Nanobody variants against tubulin-specific chaperone A

A glutamate on a helix of tubulin-specific chaperone A is held by two consecutive residues of the starting nanobody's CDR3 loop, within a largely acidic site that also includes two arginines. All structures and binding effects described here come from a prediction model, and are plausible estimates rather than measurements.

Target sequence: MADPRIKQIKIKTGVVKRLTKEKESYEKEAVQLEEKLEKMKADGKDEHDIRKQGEVLQESRSMVPDTVRRLKKAYAELEELLEKESDLSEVEEFTQAKEALKLAEPIVA

Starting nanobody: EVQLVESGGGLVQAGGSLRLFCAASGFTSDDDYISWLRQAPGKRREWVALIDDDGYTKYADSVKDRFTISRDNAKNTVSLQMNSLKPEDTAIYFCARGQYGRTPLIEEAYDYWGQGTQVTVSS

Predicted starting complex, target first:
């Protein structure tokens, strides 16, 4: 029977890793959408189309702080789990969790 | 081969409920989310709701508190429970696969689409 504590560590580690990657991806998307908006303005595109593109850009920008909020919660939950289960510190899943927390730390600090 | 098939559409009275289903097959990545989008006659397709592999959900303001998206990974199905339906909810409803890190509001976020299911809400 698999240890449910190790399973929980693995699950919460995955969430932290995914949200860390998502934050970077949304930032890249916002840059790309802003560049598209500036090109539309330079090309003299229709004002209605420019306004719609601006709305898309604002939504993409809003995904970054939303993702950071979700990451802060996931980070805290994984950190608490590792403190509770410190006797598992030699298990590979525990090491992977610590690595995920380290990569996410600059984002949540 | 990725396939998305919608079902559950139909005619319903205002104030009524419908449940839509999206059967998903051929997925090879867990970096995806599933959205419902809808297109009313003569209008552009609009995003309705999403659910990802971790169970995170997000809703458009126009359907918040009335629609509930859920996912059954064992059956590879996503469903949309639509309550308190209004005539303005009348549309063809599509399920689509989006990629993480792309805003759900843009059609470029979606690389696979179902054929759609009609929902008609009579007054």
């Amino acid at each position: 029977m698999a240890d449910p504590r190790i399973k929980q560590i693995k699950i919460k580690t995955g969430v932290v890793k995914r949200l860390t990657k998502e934050k970077e991806s949304y930032e890249k998307e916002a840059v790309q959408l802003e560049e598209k908006l500036e090109k539309m303005k330079a090309d003299g595109k229709d004002e209605h189309d420019i306004r719609k593109q601006g709305e898309v850009l604002q939504e993409s920008r809003s995904m970054v702080p939303d993702t950071v909020r979700r990451l802060k919660k996931a980070y805290a939950e994984l950190e608490e789990l590792l403190e509770k289960e410190s006797d598992l510190s030699e298990v590979e899943e525990f090491t992977q969790a610590k690595e995920a927390l380290k990569l996410a730390e600059p984002i949540v600090a | 081969e990725v396939q998305l098939v919608e079902s559950g559409g139909g005619l319903v009275q205002a104030g009524g409920s419908l449940r839509l289903f999206c059967a998903a097959s051929g997925f090879t990545s867990d970096d995806d989310y599933i959205s419902w989008l809808r297109q009313a006659p003569g209008k552009r397709r609009e995003w309705v709701a999403l659910i990802d592999d971790d169970g995170y959900t997000k809703y458009a303001d126009s359907v918040k508190d009335r629609f509930t998206i859920s996912r059954d990974n064992a059956k590879n199905t996503v469903s949309l429970q639509m309550n308190s339906l209004k005539p303005e909810d009348t549309a063809i409803y599509f399920c689509a696969r989006g990629q993480y890190g792309r805003t759900p509001l843009i059609e470029e976020a979606y690389d696979y689409w179902g054929q759609g299911t009609q929902v008609t809400v009579s007054s």

Numbering is sequential along each chain and follows no antibody scheme. Every swap is in the nanobody, and each mutant is built on and compared with the current lead, initially the starting design.

The first mutant, T103N, replaces a CDR3 threonine that rests against that glutamate, target Glu29, and makes a backbone hydrogen bond to it. The predicted effect on binding is a reduction. No reliable pose emerges, perhaps because the longer, more polar asparagine fits this spot poorly.

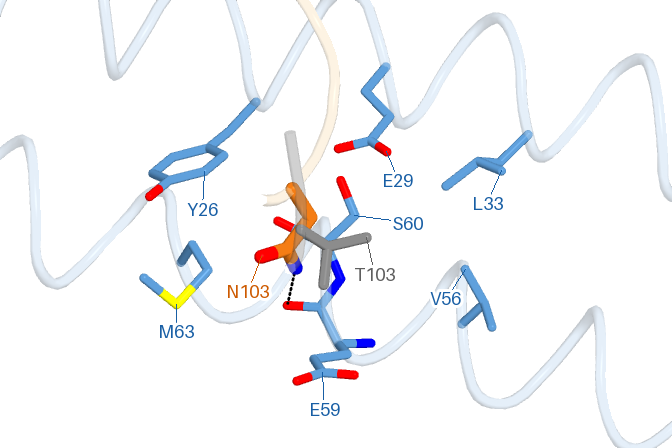
T103N is shown near target Glu29 and Ser60, with the old side chain gray, the new one orange and target residues blue. Only one of the repeated predictions is pictured each time, with dashes for its possible hydrogen bonds; only those that persist from model to model count as bonds in the text.

K58W/Y100W alters CDR2 Lys58, which lies against target Met63, and CDR3 Tyr100, which lies against target Arg18 and Glu22. For this mutant, we expect weaker binding than the current lead's. The nanobody's placement becomes uncertain, and either bulky indole could be responsible.

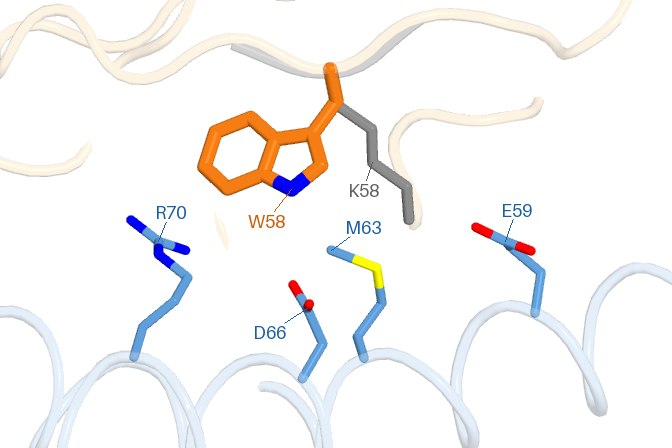
K58W is overlaid on the earlier pose near target Glu59, Met63, Asp66 and Arg70.

D111I removes a CDR3 aspartate with no persistent target contact. The swap counts as a predicted downgrade to binding. The complex is not confidently modelled, and the contacts do not explain why.

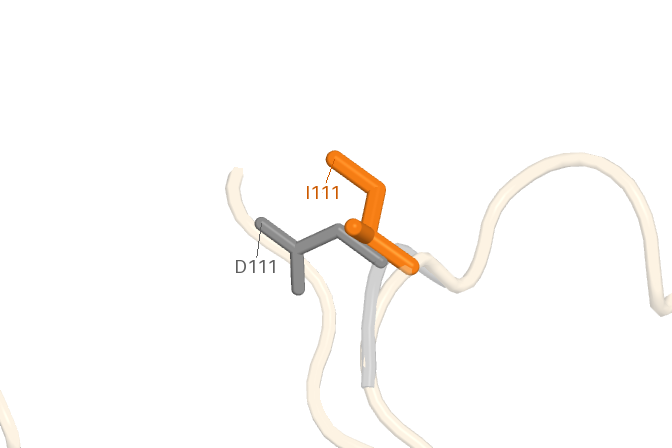
D111I is overlaid on the earlier pose, with no target residue close enough to draw.

Y56F/K58R/L105Q changes residues that touch target Arg70, Met63 and Glu59, respectively. The computed verdict on binding is unfavorable. There is no dependable pose, and the lost hydroxyl, larger cation and added amide cannot be judged separately.

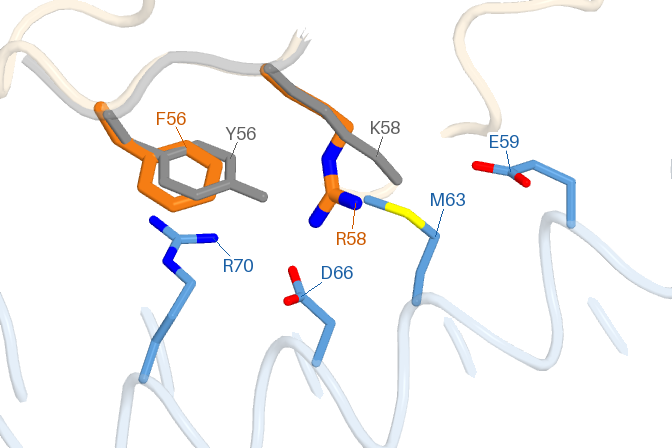
K58R and Y56F are overlaid on the earlier pose near target Glu59, Met63, Asp66 and Arg70.

D31R/Y100F reverses the charge of CDR1 Asp31, which grazes target Arg18, and takes the hydroxyl from the tyrosine beside target Arg18 and Glu22. The modelled effect is a reduction in binding. The pose is unresolved; repulsion between the new arginine and Arg18 is one possible cause.

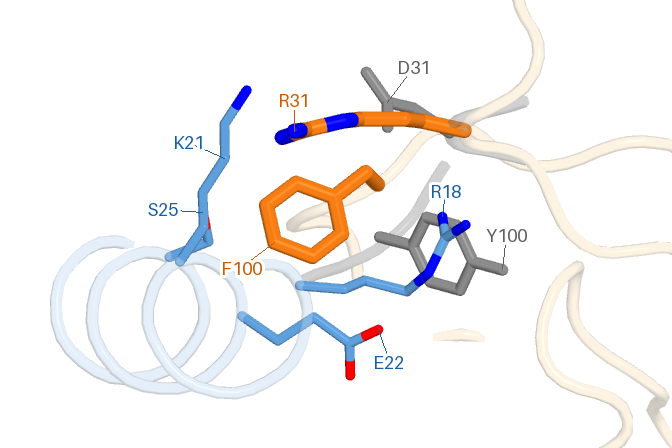
Y100F and D31R are overlaid on the earlier pose near target Arg18, Lys21 and Glu22.

K58S/R102K shortens the lysine on target Met63 and replaces the CDR3 arginine that forms a salt bridge with target Glu29. We expect this mutant to bind more weakly than the current lead. It has no trustworthy pose. Serine may lack the reach, or lysine may pair with the glutamate less well than arginine does.

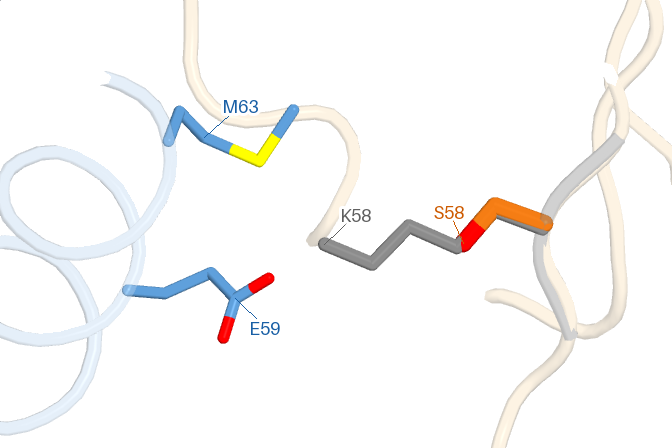
K58S is overlaid on the earlier pose near target Glu59 and Met63.

Y100I puts a branched aliphatic side chain in place of the ring against target Arg18 and Glu22. This is a predicted upgrade to binding, and the mutant becomes the current lead. Ile100 keeps only the Glu22 contact, which suggests that an aromatic ring is not especially suited to this charged patch.

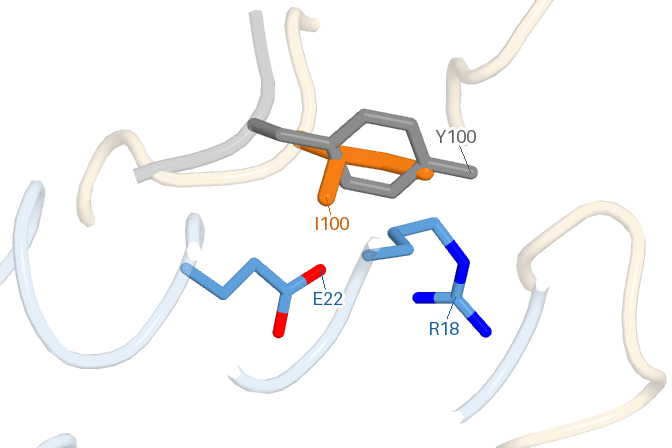
Y100I is shown with target Arg18 and Glu22.

K58F/L105Y introduces rings where the lysine meets target Met63 and the CDR3 leucine meets target Glu59. The prediction for binding is strongly unfavorable. No clear pose results, possibly because of crowding or the loss of a positive charge near target acids.

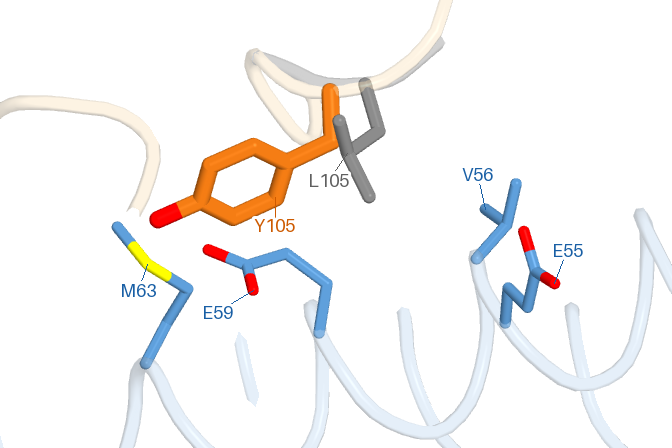
L105Y is overlaid on the earlier pose near target Glu55, Val56 and Glu59.

T103S removes a methyl group from the threonine, which in the current lead touches target Glu29 and Ser60 and retains its backbone hydrogen bond. The computed effect on binding is a large reduction. The pose becomes unreliable, so the methyl may help seat the loop in this background.

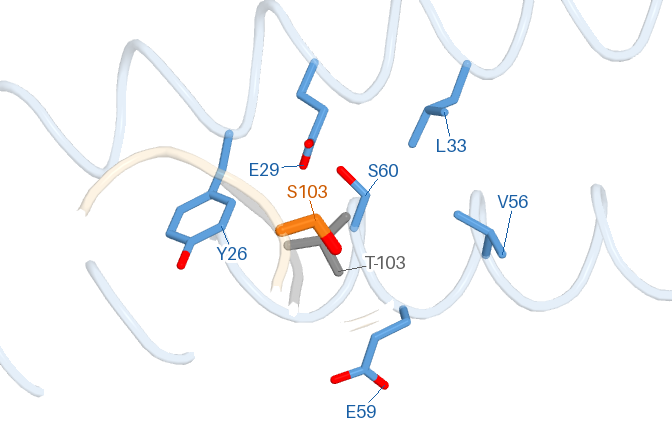
T103S is overlaid on the earlier pose near target Tyr26, Glu29 and Ser60.

D32Y/D53S/I106L replaces two aspartates without stable target contacts, in CDR1 and CDR2, and a CDR3 isoleucine resting on target Leu33 and Val56. We expect stronger binding, and all three swaps pass into the current lead. Leu106 keeps both hydrophobic partners and also reaches target Glu29. Elsewhere, framework Arg44 gains a salt bridge to target Asp49, and nanobody Gly101 a backbone hydrogen bond to target Ser25. Leucine's shape may settle the loop, and shedding negative charge may suit the acidic site, but no swap is tested alone.

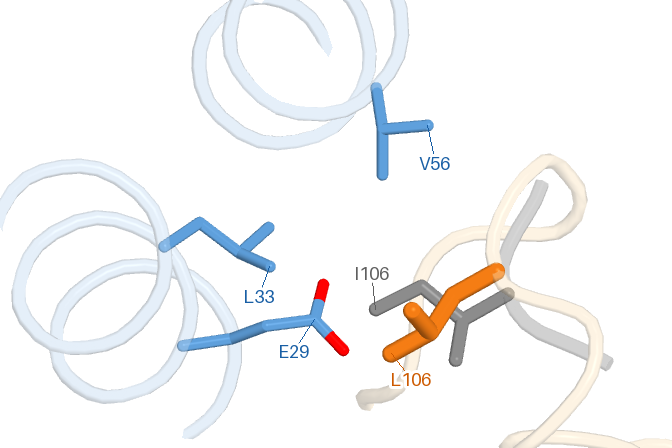
I106L is shown with target Glu29, Leu33 and Val56.

I100R/D111K places positive charges at the isoleucine touching target Glu22 and at the aspartate with no lasting contact. The pair amounts to a modelled upgrade to binding and is carried into the current lead. Arg100 forms a salt bridge with Glu22 and lies against both it and target Arg18, while nanobody Asp30 gains contact with Arg18. Lys111 has no steady partner. The new ion pair plausibly outweighs the nearby like charges of target Arg18 and Arg70, although Lys111 may contribute indirectly.

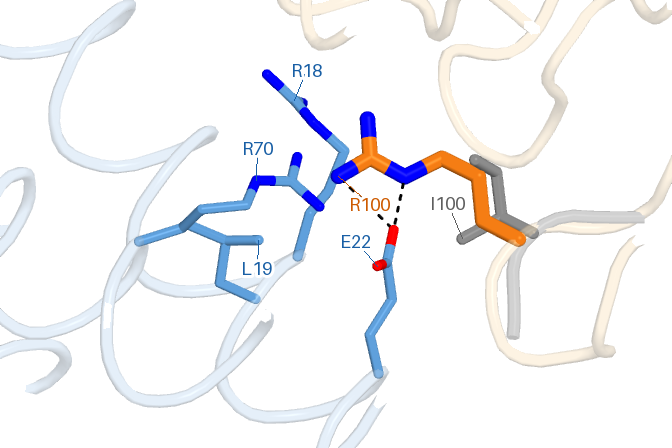
I100R is shown with target Arg18, Leu19, Glu22 and Arg70.

G101R adds a long side chain to the glycine that hydrogen-bonds to target Ser25. The computed call on binding is strongly unfavorable. Arg101 presses against the like-charged target Lys21, the pose shifts, and nanobody Asp30 loses its contact with target Arg18. Both bulk and repulsion probably play a part.

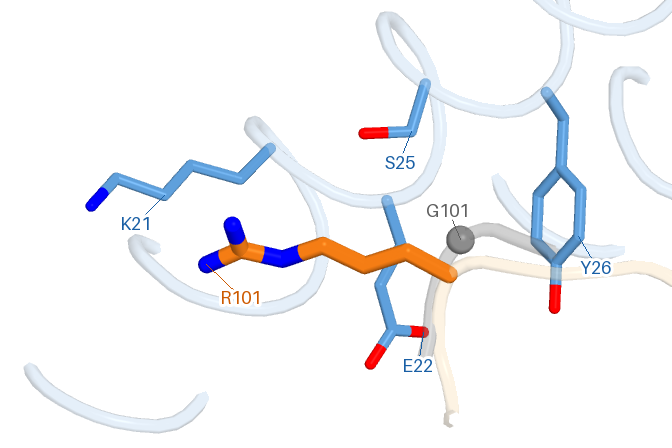
G101R is shown with target Lys21, Glu22, Ser25 and Tyr26.

D52N/Y56F alters two CDR2 partners of target Arg70: an aspartate that forms a salt bridge with it, close to the like-charged target Glu22, and a tyrosine that leans on it. The predicted effect is reduced binding. Phe56 still meets Arg70, whereas Asn52 only brushes Glu22, making the lost salt bridge the likelier cause.

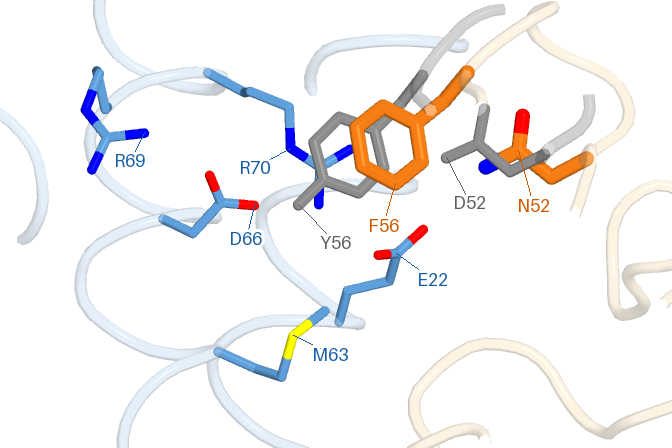
Y56F and D52N are shown with target Glu22, Asp66 and Arg70.

D52F/L106H replaces the same bridging aspartate and the leucine that now rests on target Val56. We expect far weaker binding than the current lead's. Phe52 merely skims target Glu22, Tyr26 and Arg70, while His106 contacts target Glu29, Leu33 and Val56. Nanobody Asp54 switches its salt bridge from target Arg18 to Arg70, and nanobody Arg100 also leaves Arg18. Target Glu59 gains a hydrogen bond with nanobody Thr103 but loses its salt bridge with Lys58. The disturbed charge network, or a polar ring on a hydrophobic patch, may cost more than the new contacts return.

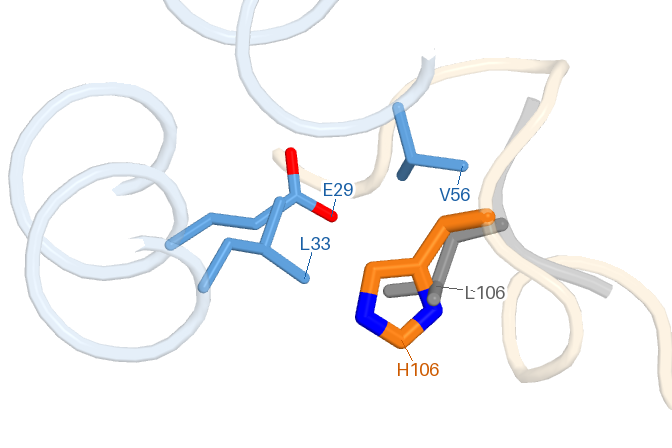
L106H is shown with target Glu29, Leu33 and Val56.

G101Q/L106F enlarges both the glycine bonded to target Ser25 and the leucine on target Val56. Together they are a large predicted downgrade to binding. No credible pose is found. As with G101R, there may be too little room at position 101, though the phenylalanine could also be responsible.

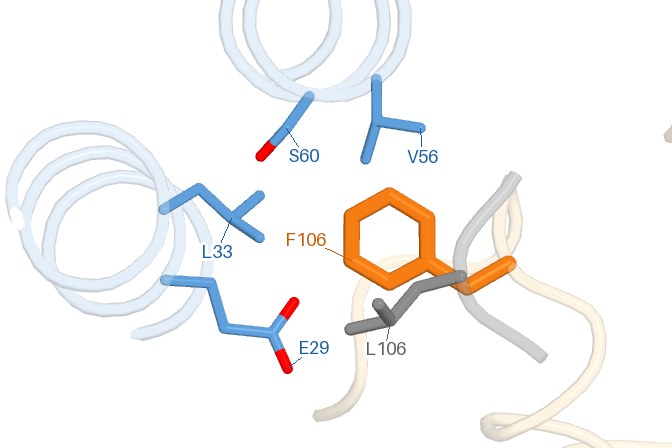
L106F is shown with target Glu29, Leu33, Val56 and Ser60.

T28I/I34T/T103S changes two CDR1 residues without sustained target contacts, along with the threonine on target Glu29 and Ser60. The modelled verdict on binding is neutral, and the current lead is retained. Ser103 keeps the backbone hydrogen bond and the Ser60 contact but no longer packs against Glu29. Since T103S alone fares badly in an earlier lead, its cost seems to depend on the surrounding sequence.

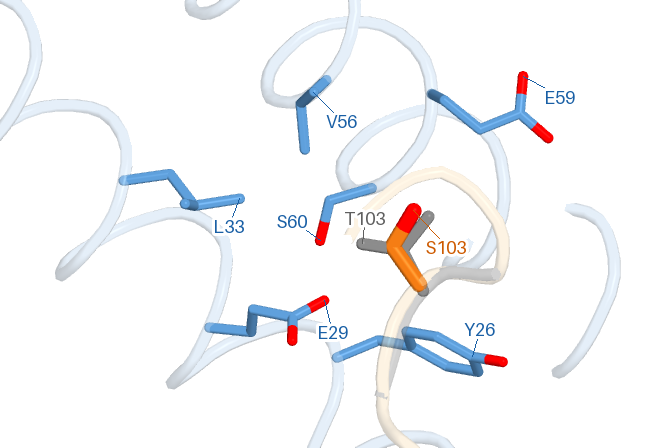
T103S is shown with target Tyr26, Glu29 and Ser60.

K58T/E107D shortens the lysine, which now pairs with target Glu59 and Asp66 while lying on Met63, and a CDR3 glutamate with no regular partner. We expect binding far below the current lead's. The pose is uncertain, plausibly because threonine has neither the length nor the charge to bridge those acids, although E107D is not tested separately.

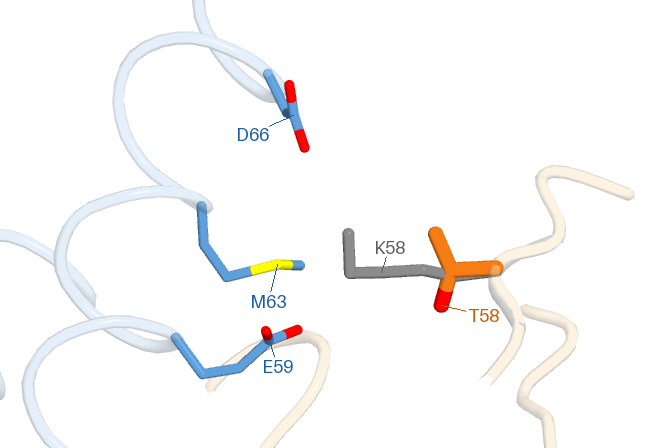
K58T is overlaid on the earlier pose near target Glu59, Met63 and Asp66.

The best design overall is the lead produced by I100R/D111K, which differs from the start by D32Y/D53S/Y100R/I106L/D111K. It is predicted to bind far better than the start, and its interface is modelled with confidence.

Final nanobody: EVQLVESGGGLVQAGGSLRLFCAASGFTSDDYYISWLRQAPGKRREWVALIDSDGYTKYADSVKDRFTISRDNAKNTVSLQMNSLKPEDTAIYFCARGQRGRTPLLEEAYKYWGQGTQVTVSS

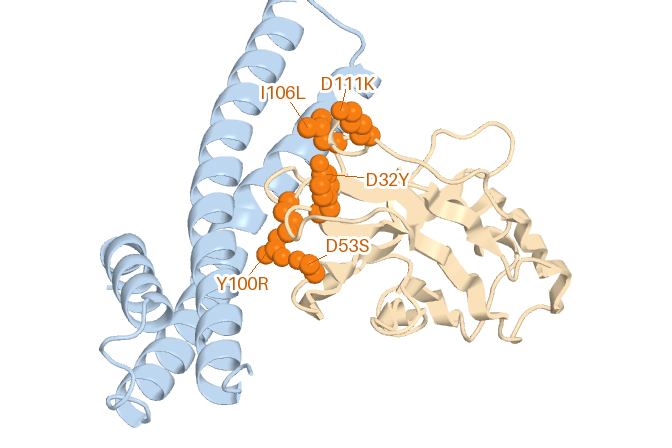
The final complex is shown with the target pale blue, the nanobody pale orange and side chains that differ from the start as orange spheres.

The predictions favor a binder that matches this helical surface charge for charge. Long basic side chains meet the target's acids: Arg44 pairs with Asp49, Lys58 with Glu59 and Asp66, Arg100 with Glu22, and Arg102 with Glu29. Target Arg18 takes nanobody Asp30 and Asp54, while target Arg70 takes Asp52 and the ring of Tyr56. In CDR3, the favored residues are glycine at 101 and compact threonine at 103, both making backbone hydrogen bonds, and leucines at 105 and 106 against target Val56.

The predictions disfavor long side chains at nanobody position 101, asparagine at 103, loss of the acid at 52, replacement of Lys58, and rings at 100, 105 or 106, although much of this evidence comes from combined swaps. They also argue against assuming that a position without target contacts, such as 111, will accept any side chain.